# Designing a minibinder for rare lipoprotein A

The target is rare lipoprotein A, from a Verrucomicrobiota bacterium.

Target sequence: MKTLLLWAAVFTTGMSSAFAAPPPSEGTASWYGEEHRGKLMANGKRFNPDKLTAASWFYPLGAKVRVAVKAPRAPRRSVLVTITDRGPAPELVRGGRIIDLAHAAFRYLAPPDSGLVGVTVEYAR

Starting design, a minibinder: MRAYLAKNEEHRLYAEVEKKDENTLDVTIYDADSGDDPEDYPELFAFELPIDTPEEVIMAYIMEANMIYSPIEDENAVTVELIKEN

Co-folded model of the target and the binder:
Amino acid sequence: MKTLLLWAAVFTTGMSSAFAAPPPSEGTASWYGEEHRGKLMANGKRFNPDKLTAASWFYPLGAKVRVAVKAPRAPRRSVLVTITDRGPAPELVRGGRIIDLAHAAFRYLAPPDSGLVGVTVEYAR
Amino acid sequence: MRAYLAKNEEHRLYAEVEKKDENTLDVTIYDADSGDDPEDYPELFAFELPIDTPEEVIMAYIMEANMIYSPIEDENAVTVELIKEN
Repeated sequence: MKTLLLWAAVFTTGMSSAFAAPPPSEGTASWYGEEHRGKLMANGKRFNPDKLTAASWFYPLGAKVRVAVKAPRAPRRSVLVTITDRGPAPELVRGGRIIDLAHAAFRYLAPPDSGLVGVTVEYAR
Repeated sequence: MRAYLAKNEEHRLYAEVEKKDENTLDVTIYDADSGDDPEDYPELFAFELPIDTPEEVIMAYIMEANMIYSPIEDENAVTVELIKEN
């Protein structure tokens, strides 16, 4: 009886959780801009909205990732960004917002007034 | 492979156009202000076009990329020029 509980505990601590699933490949991107200039990022540097950077919980700091518009017509646009910060806020992430882009990166993908764009995200190989 | 230089009064971009597959061109845009050697230019962004896109349309998209990356008041000051073809 007690031996079964030990095995269940080992099984439920889940070595698989230590090797968590890959980052989400699809979701929504938003952006942040001039109002955040100079704020300290998770990488220890100051935010510059004119650089091709992004905030994500799903990639290590320093990672280069390609963010591409999920839809549909030519030209099919993408931008290469460096992950420099953490975000979006957890409730937004639960709603599918997987990345926040610096203004300079977002505006190549969609007009900033749209607020959001559907994207794919993957490591730049 | 074809390469273009897109420039305005403030910034230069280097664009490489290559066949991705039978139906698609890849256009990759690099920061040409970073130095003198294209091998060292960092990638900024990219776009895919149909394989049969006319050159003048490709160049128009490269010009648009320059204007988005480096907005300037005088759009007539943006030039795009073929600089390499192999």

All structures and outcomes here are computed by models, and no experiment has yet checked any of them.

## Mutant 1: L44R + L49M + P50F

The first mutant makes three changes in the binder's strand 4, the strand that pairs with the target. L44 packs on the target's L52 and shares backbone hydrogen bonds with L80. L49 packs on the target's P75, and P50 on its A74. Is predicted binding to the target preserved, improved or reduced following L44R + L49M + P50F?

Result: Reduced, and by a large margin in the prediction. The model finds no docked arrangement it trusts, so there are no new contacts to read. One likely factor is L44R, which puts a charge where a greasy side chain met L52, but the three changes can't be separated.

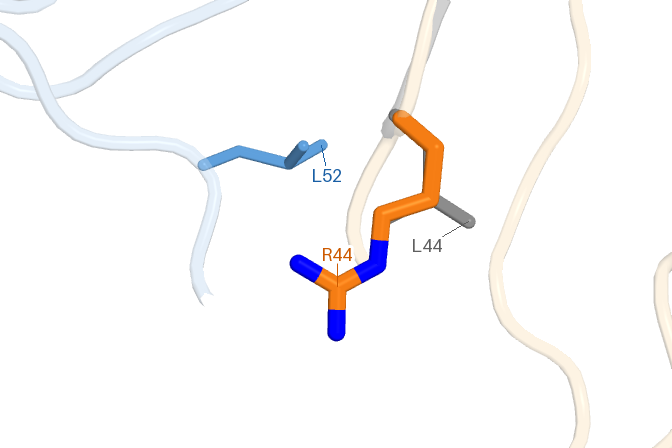
L44R laid onto the earlier design's pose, near the target's L52; old side chain gray, new one orange, target residues blue. These views use one predicted model apiece and draw its polar contacts as dashes; the text follows the consensus of the predictions, so the two can differ.

## Mutant 2: E64K

E64 sits on helix 1 of the binder and forms a salt bridge with the target's R77. The starting design is still the running best. If we make E64K, do we lose predicted affinity?

Result: Yes, predicted affinity falls steeply, and the complex can no longer be placed with confidence. The likely reason is charge: lysine is positive, as is R77, so an attraction becomes a repulsion.

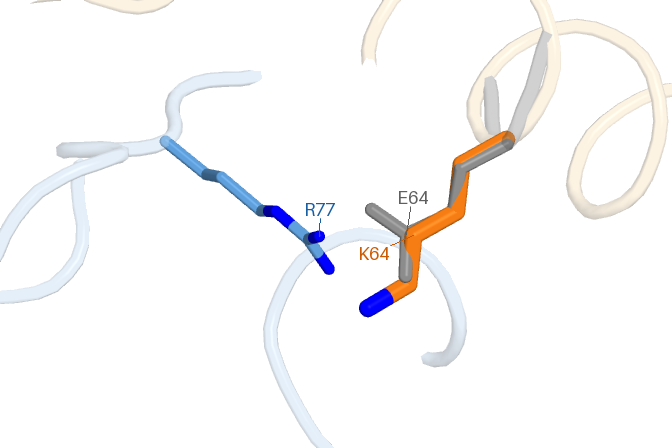
E64K laid onto the earlier design's pose, with the target's R77.

## Mutant 3: A46K + L49W + A65H

A46, in the middle of strand 4, shares backbone hydrogen bonds with the target's S78. L49 packs on P75. A65, on helix 1, makes only slight contact with the target's Y108. Does the A46K + L49W + A65H variant still hold onto the target as well as before, according to the model?

Result: No, it is predicted to hold on far less well, with no reliable pose. All three replacements are bigger than the residues they displace, so crowding is a fair guess, but nothing here shows which change does the damage.

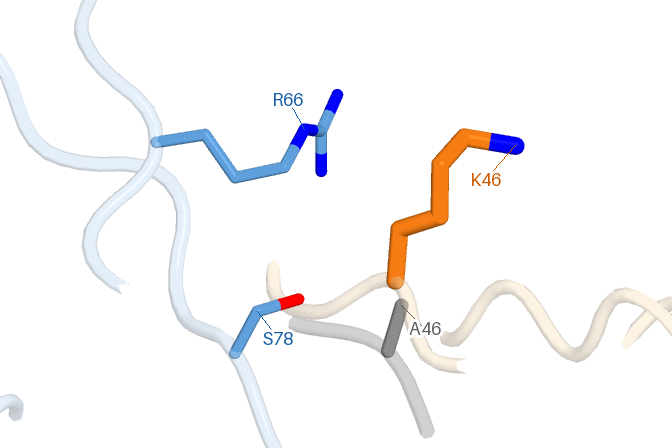
A46K laid onto the earlier design's pose, with the target's R66 and S78.

## Mutant 4: E43S + E48W

E43, in the loop leading into strand 4, forms a salt bridge with the target's R66 and packs on L80. E48, further along the strand, shares backbone hydrogen bonds with R76. Is the E43S + E48W variant a predicted improvement over the running best?

Result: No, it's a long step backward in the prediction, and the binding pose becomes uncertain. The pair removes two negative charges from a binder facing several arginines, which probably hurts. How the blame divides is unclear from this mutant alone.

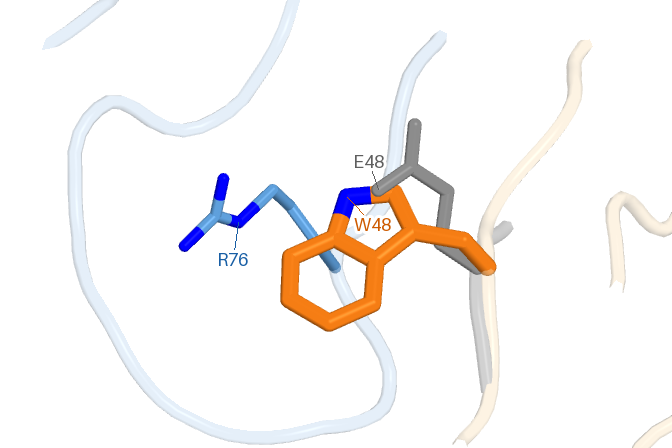
E48W laid onto the earlier design's pose, with the target's R76.

## Mutant 5: F45M + A46Y + E48W

Three neighbors in strand 4 change here. F45 packs on the target's V79 and Y108, while A46 and E48 pair through their backbones with S78 and R76. Tell me whether F45M + A46Y + E48W leaves the binder predicted to bind better or worse than the running best.

Result: Worse, by a wide predicted margin, again without a dependable pose. F45M gives up an aromatic ring beside Y108, a plausible loss, but it arrives with two other changes and can't be judged alone.

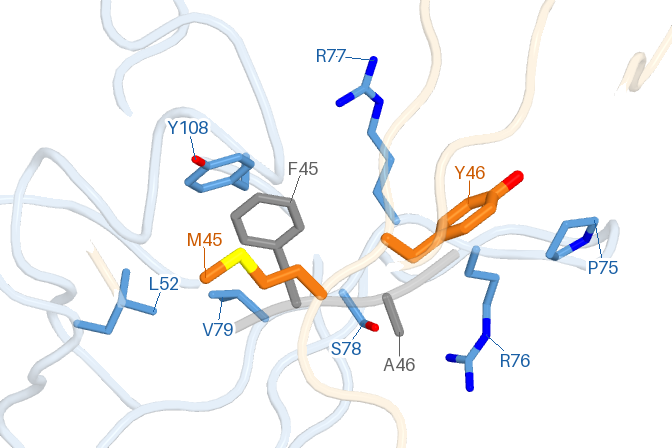
F45M and A46Y, among the target's L52, P75, R76, R77, S78, V79 and Y108.

## Mutant 6: E48W

Now E48W stands by itself. The listed contact of E48 is made by its backbone, with the target's R76. Is the E48W variant a stronger or weaker predicted binder than the running best?

Result: Weaker, and far so in the prediction. This single change is enough to cost the model its confident pose, so it could account for much of the trouble in the two earlier mutants that carry it. The backbone contact alone doesn't explain the loss. Swapping a negative side chain for a bulky neutral one near arginines is the likely problem.

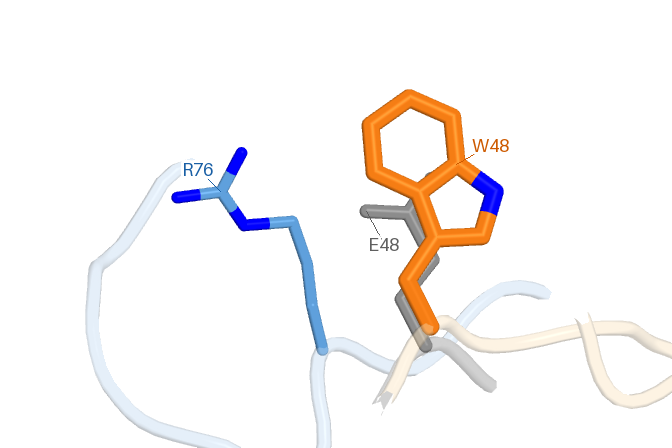
E48W on its own, laid onto the earlier design's pose, with the target's R76.

## Mutant 7: E43K + A46L

E43 bridges to the target's R66 and packs on L80; A46 pairs with S78 through its backbone. Is predicted binding preserved, improved or reduced following E43K + A46L?

Result: Reduced, plainly but less drastically in the prediction. This time the pose survives. K43 still packs on L80, and L46 keeps its backbone bonding to S78 and adds packing on L80. What disappears is the salt bridge, and a positive lysine near R66 is probably unfavorable. The extra packing from L46 doesn't make up the difference.

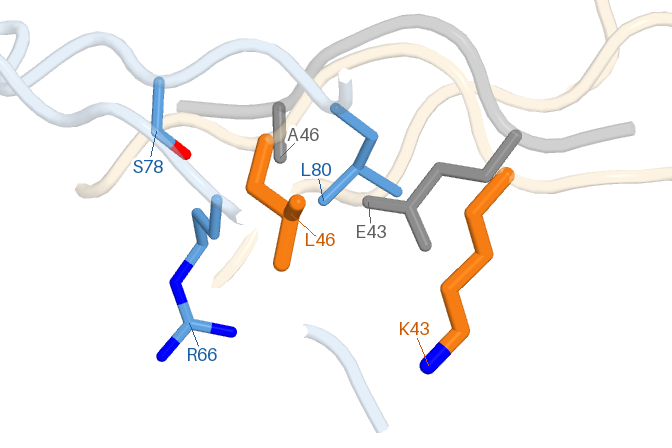
E43K and A46L, with the target's R66, S78 and L80.

## Mutant 8: E48D + I68Q

E48 pairs with R76 through its backbone. I68, on helix 1, packs on the target's R107 and Y108, and its backbone hydrogen-bonds to R107. If we make E48D + I68Q, do we lose predicted affinity?

Result: Yes, a great deal of it is predicted to go, along with any trustworthy pose. E48D keeps the negative charge, whereas I68Q puts a polar side chain where a greasy one packed. That makes I68Q a reasonable suspect, though the pair is never split.

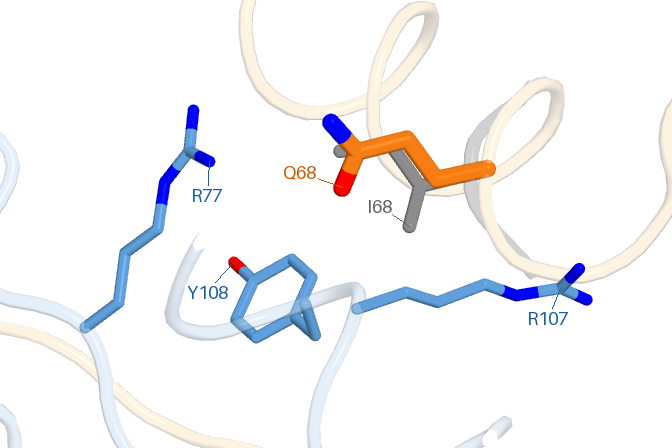
I68Q laid onto the earlier design's pose, with the target's R77, R107 and Y108.

## Mutant 9: F45Y

F45 packs on the target's V79 and Y108. The change to tyrosine keeps the ring and adds a hydroxyl group. Does the F45Y variant still hold onto the target as well as before, in the model's view?

Result: Yes, and even better, so the prediction makes it the new running best and F45Y is carried forward. Y45 keeps V79 and Y108 and also packs on L52. The slightly larger aromatic side chain probably covers a little more of the target's surface.

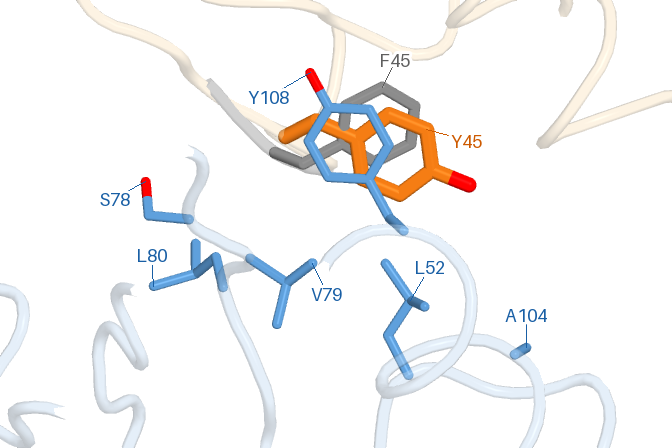
F45Y, with the target's L52, S78, V79, L80, A104 and Y108.

## Mutant 10: Y45G

Working from the new running best, this mutant strips position 45 of its side chain. Y45 packs on the target's L52, V79 and Y108. Is the Y45G variant a predicted improvement over the running best?

Result: No, it's a large step backward by prediction. G45 only grazes R66, S78, V79 and L80. E48 gains a salt bridge with R76, yet that doesn't rescue the design. Losing the whole aromatic side chain is the likely cause.

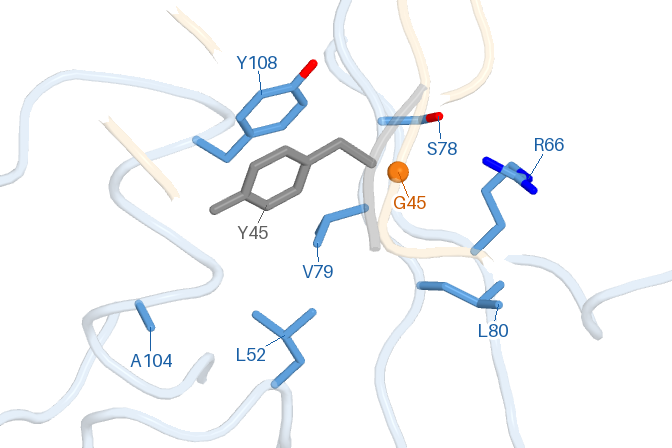
Y45G, with the target's L52, R66, S78, V79, L80, A104 and Y108.

## Mutant 11: Y45Q

The same tyrosine, packed on L52, V79 and Y108, now becomes glutamine: smaller, polar and without a ring. Tell me whether Y45Q leaves the binder predicted to bind better or worse than the running best.

Result: Worse, and by a lot in the prediction. Q45 packs only on Y108. The effect spreads to its neighbor: L44 gives up L52 and its backbone bonding with L80, and moves onto Y108. A polar chain is probably a poor substitute for an aromatic one here.

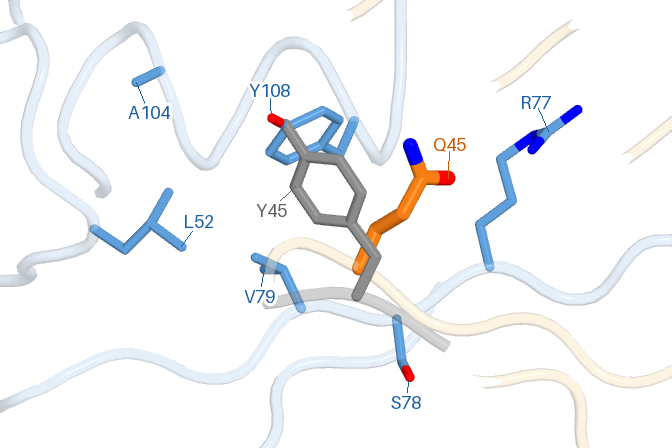
Y45Q, with the target's L52, R77, S78, V79, A104 and Y108.

## Mutant 12: E43P

E43 bridges to the target's R66 and packs on L80. Proline has no charge and a restricted backbone. Is the E43P variant a stronger or weaker predicted binder than the running best?

Result: Weaker, far weaker as predicted, with no pose to rely on. As a single change, it shows that position 43 matters to the model. The lost negative charge opposite R66 is the likeliest reason, and proline's stiffness may add to it.

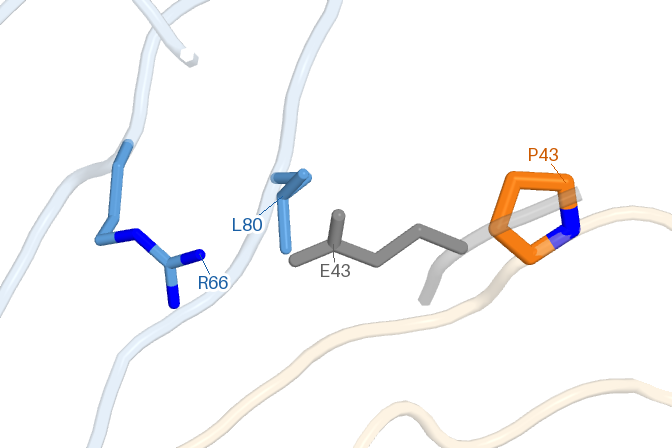
E43P laid onto the earlier design's pose, with the target's R66 and L80.

## Mutant 13: E43L + L44R + I68R

E43 holds R66 and packs on L80. L44 packs on L52 and pairs with L80. I68 packs on R107 and Y108. Is predicted binding preserved, improved or reduced following E43L + L44R + I68R?

Result: Reduced severely in the prediction, and the pose is lost. Together the changes remove a negative charge and add two positive ones against an arginine-rich surface, so repulsion is a likely contributor. Their separate shares stay unknown.

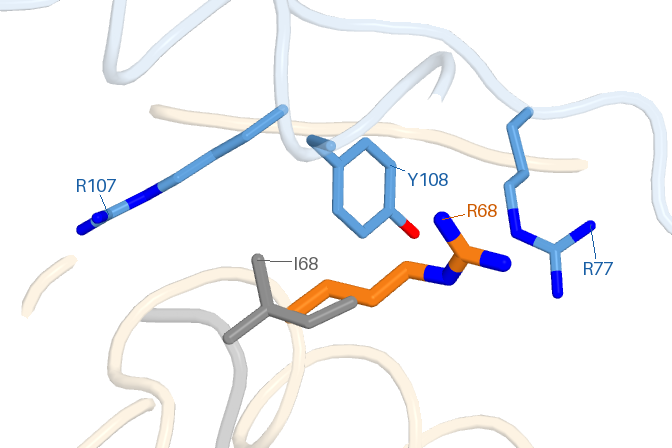
I68R laid onto the earlier design's pose, with the target's R77, R107 and Y108.

## Mutant 14: F47M + Y69F

F47, in strand 4, packs on the target's P75 and R77. Y69, on helix 1, only brushes R107. If we make F47M + Y69F, do we lose predicted affinity?

Result: No, we gain some in the prediction, and both changes join the running best. M47 packs on the same P75 and R77, and F69 still just brushes R107. The one listed gain is at A46, whose backbone now hydrogen-bonds to Y108. The contacts don't say which change helps, or why.

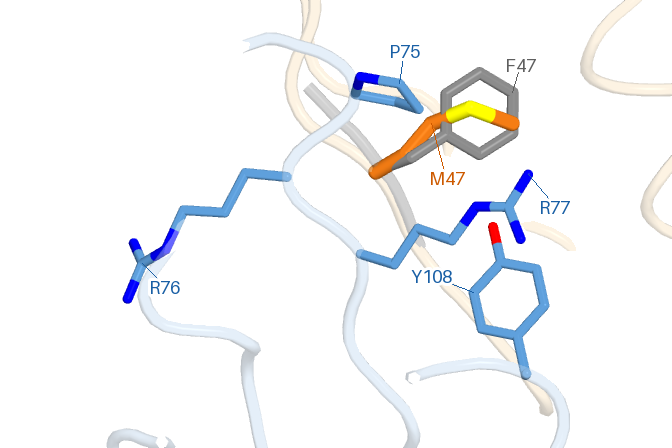
F47M, with the target's P75, R76, R77 and Y108.

## Mutant 15: Y45M + F69D

Y45 packs on L52, V79 and Y108; F69 lies lightly against R107. Does the Y45M + F69D variant still hold onto the target as well as before, by the model's reckoning?

Result: No, it is predicted to hold on much less well. M45 keeps V79 and Y108 but loses L52, D69 barely meets Y108, and A46 drops its backbone bond to Y108. Losing the ring at 45 probably hurts, though F69D may share the blame.

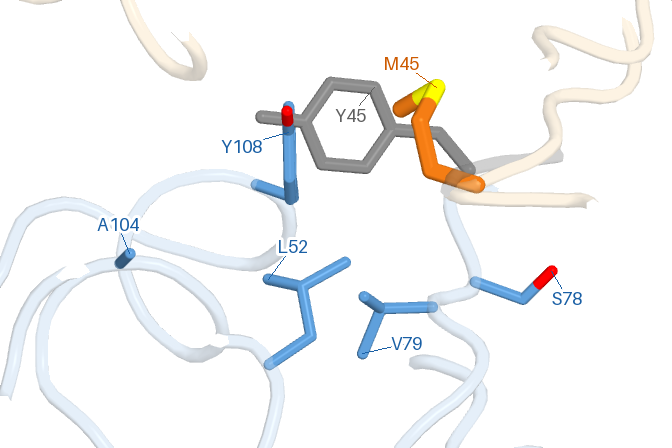
Y45M, with the target's L52, S78, V79, A104 and Y108.

## Mutant 16: Y45G + Y61E

Glycine returns at 45, this time with a partner. Y45 packs on L52, V79 and Y108, while Y61, on helix 1, packs on P75. Is the Y45G + Y61E variant a predicted improvement over the running best?

Result: No, it's about on par in the prediction, so the running best stays. G45 makes only faint contacts, but E61 still packs on P75 and adds a salt bridge with R77, and F69 now packs on L52 and Y108. These gains may offset the lost tyrosine. The earlier Y45G mutant also lacks F47M and Y69F, so Y61E can't take sole credit.

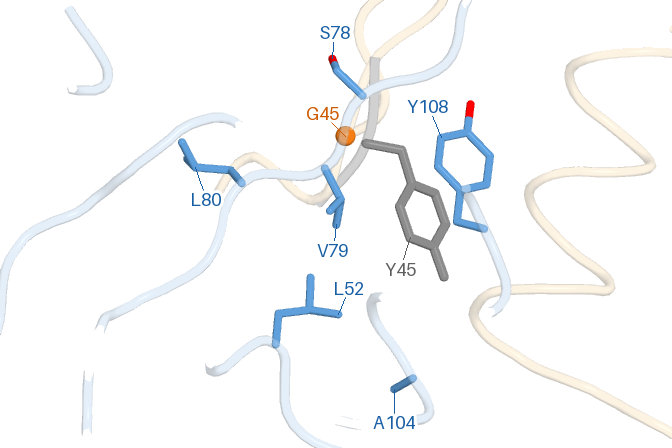
Y45G in the Y45G + Y61E mutant, with the target's L52, S78, V79, L80, A104 and Y108.

## Mutant 17: E18R + P71Q + I83V

E18, in strand 2, and I83, in strand 5, have no steady contact with the target. P71, in the loop after helix 1, barely meets R107. Tell me whether E18R + P71Q + I83V leaves the binder predicted to bind better or worse than the running best.

Result: Better, so the prediction carries all three changes forward. Q71 now packs on R107, and the backbone of F69 hydrogen-bonds to R107 too. R18 and V83 still touch nothing steadily. The longer, polar glutamine plausibly suits R107, but the three changes are never tested apart.

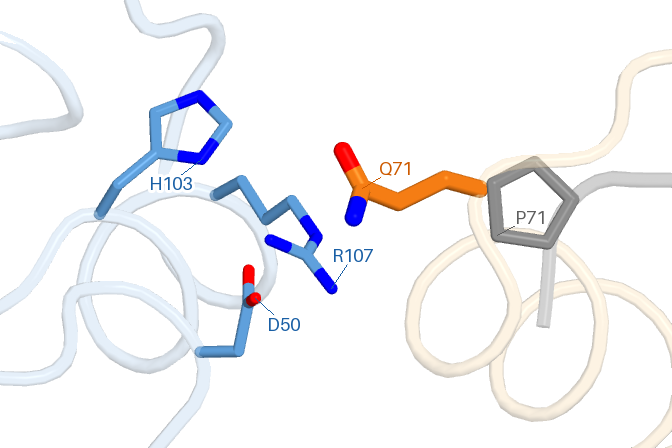
P71Q, with the target's D50, H103 and R107.

## Mutant 18: E43Q + A46M

E43 bridges to R66 and packs on L80. A46 bonds through its backbone to S78 and Y108. Is the E43Q + A46M variant a stronger or weaker predicted binder than the running best?

Result: Weaker, plainly so in the prediction. Q43 just skims R66 and L80. M46 keeps the backbone bonds and packs on R66, and E48 gains a salt bridge with R76, yet the design still slips. Glutamine is close to glutamate in size but neutral, so the missing charge is the likely cost.

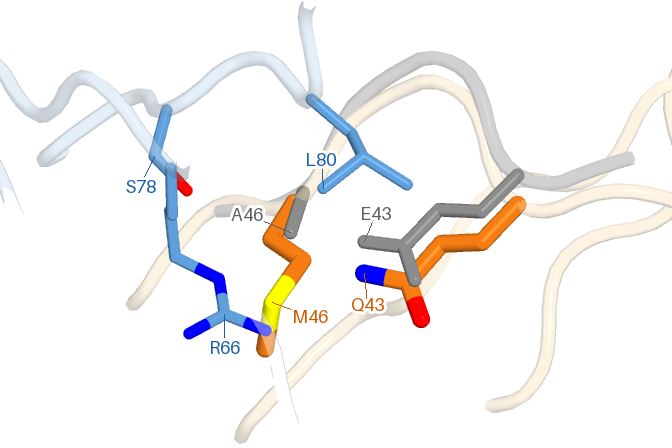
E43Q and A46M, with the target's R66, S78 and L80.

## Mutant 19: E64L

E64 returns, still in its salt bridge with R77. Leucine is similar in size but has no charge. Is predicted binding preserved, improved or reduced following E64L?

Result: Reduced, clearly, though not as steeply as the prediction for E64K. L64 scarcely touches R77. That order fits charge: a neutral side chain loses the attraction, while a positive one adds repulsion.

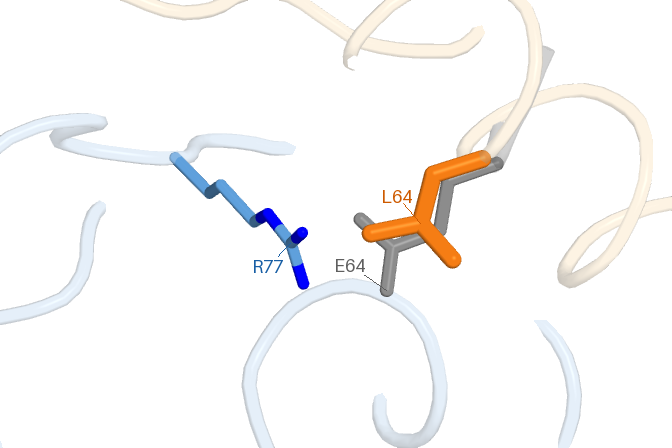
E64L, with the target's R77.

## The best design: F45Y + F47M + Y69F + E18R + P71Q + I83V

The overall best is the running best after mutant 17. It carries these six changes and is predicted to be far better than the starting design, with a confident modelled interface.

Final design: MRAYLAKNEEHRLYAEVRKKDENTLDVTIYDADSGDDPEDYPELYAMELPIDTPEEVIMAYIMEANMIFSQIEDENAVTVELVKEN

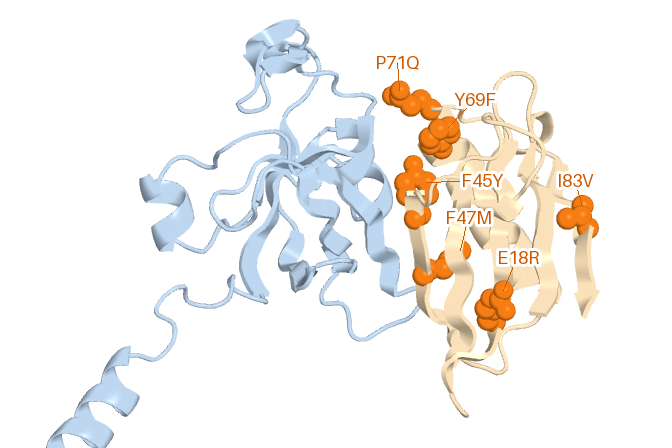
The whole final complex, target pale blue and binder pale orange, with the side chains that differ from the start as orange spheres.

## What this target wants from a binder

The predictions favor a binder that lays strand 4 along the target's L52 and R76–L80, and sets helix 1 against R77, R107 and Y108.

Position 45 wants an aromatic side chain, with tyrosine favored over phenylalanine. Glycine and glutamine alone are predicted to do badly, and methionine fares badly in company. Glycine holds level only in a mutant that also has Y61E.

Positions 43 and 64 want a negative charge, facing R66 and R77. Every replacement tried at either is predicted to weaken binding, although at 43 only proline is tested alone. Position 48 is best left as glutamate: tryptophan alone is heavily penalized, and aspartate is tried only alongside I68Q.

Positions 44 and 68 appear to want greasy side chains, against L52 and against R107 and Y108. Polar or charged replacements there always fail in the predictions, but always in company. The same doubt covers A46, L49 and P50, where no replacement helps and none is isolated; keeping them is the cautious choice.

Methionine at 47, phenylalanine at 69 and glutamine at 71 belong to predicted gains, but only as parts of groups. Above all, the predictions advise against placing positive charge opposite the target's arginines, and against trading the ring at 45 for something small or polar.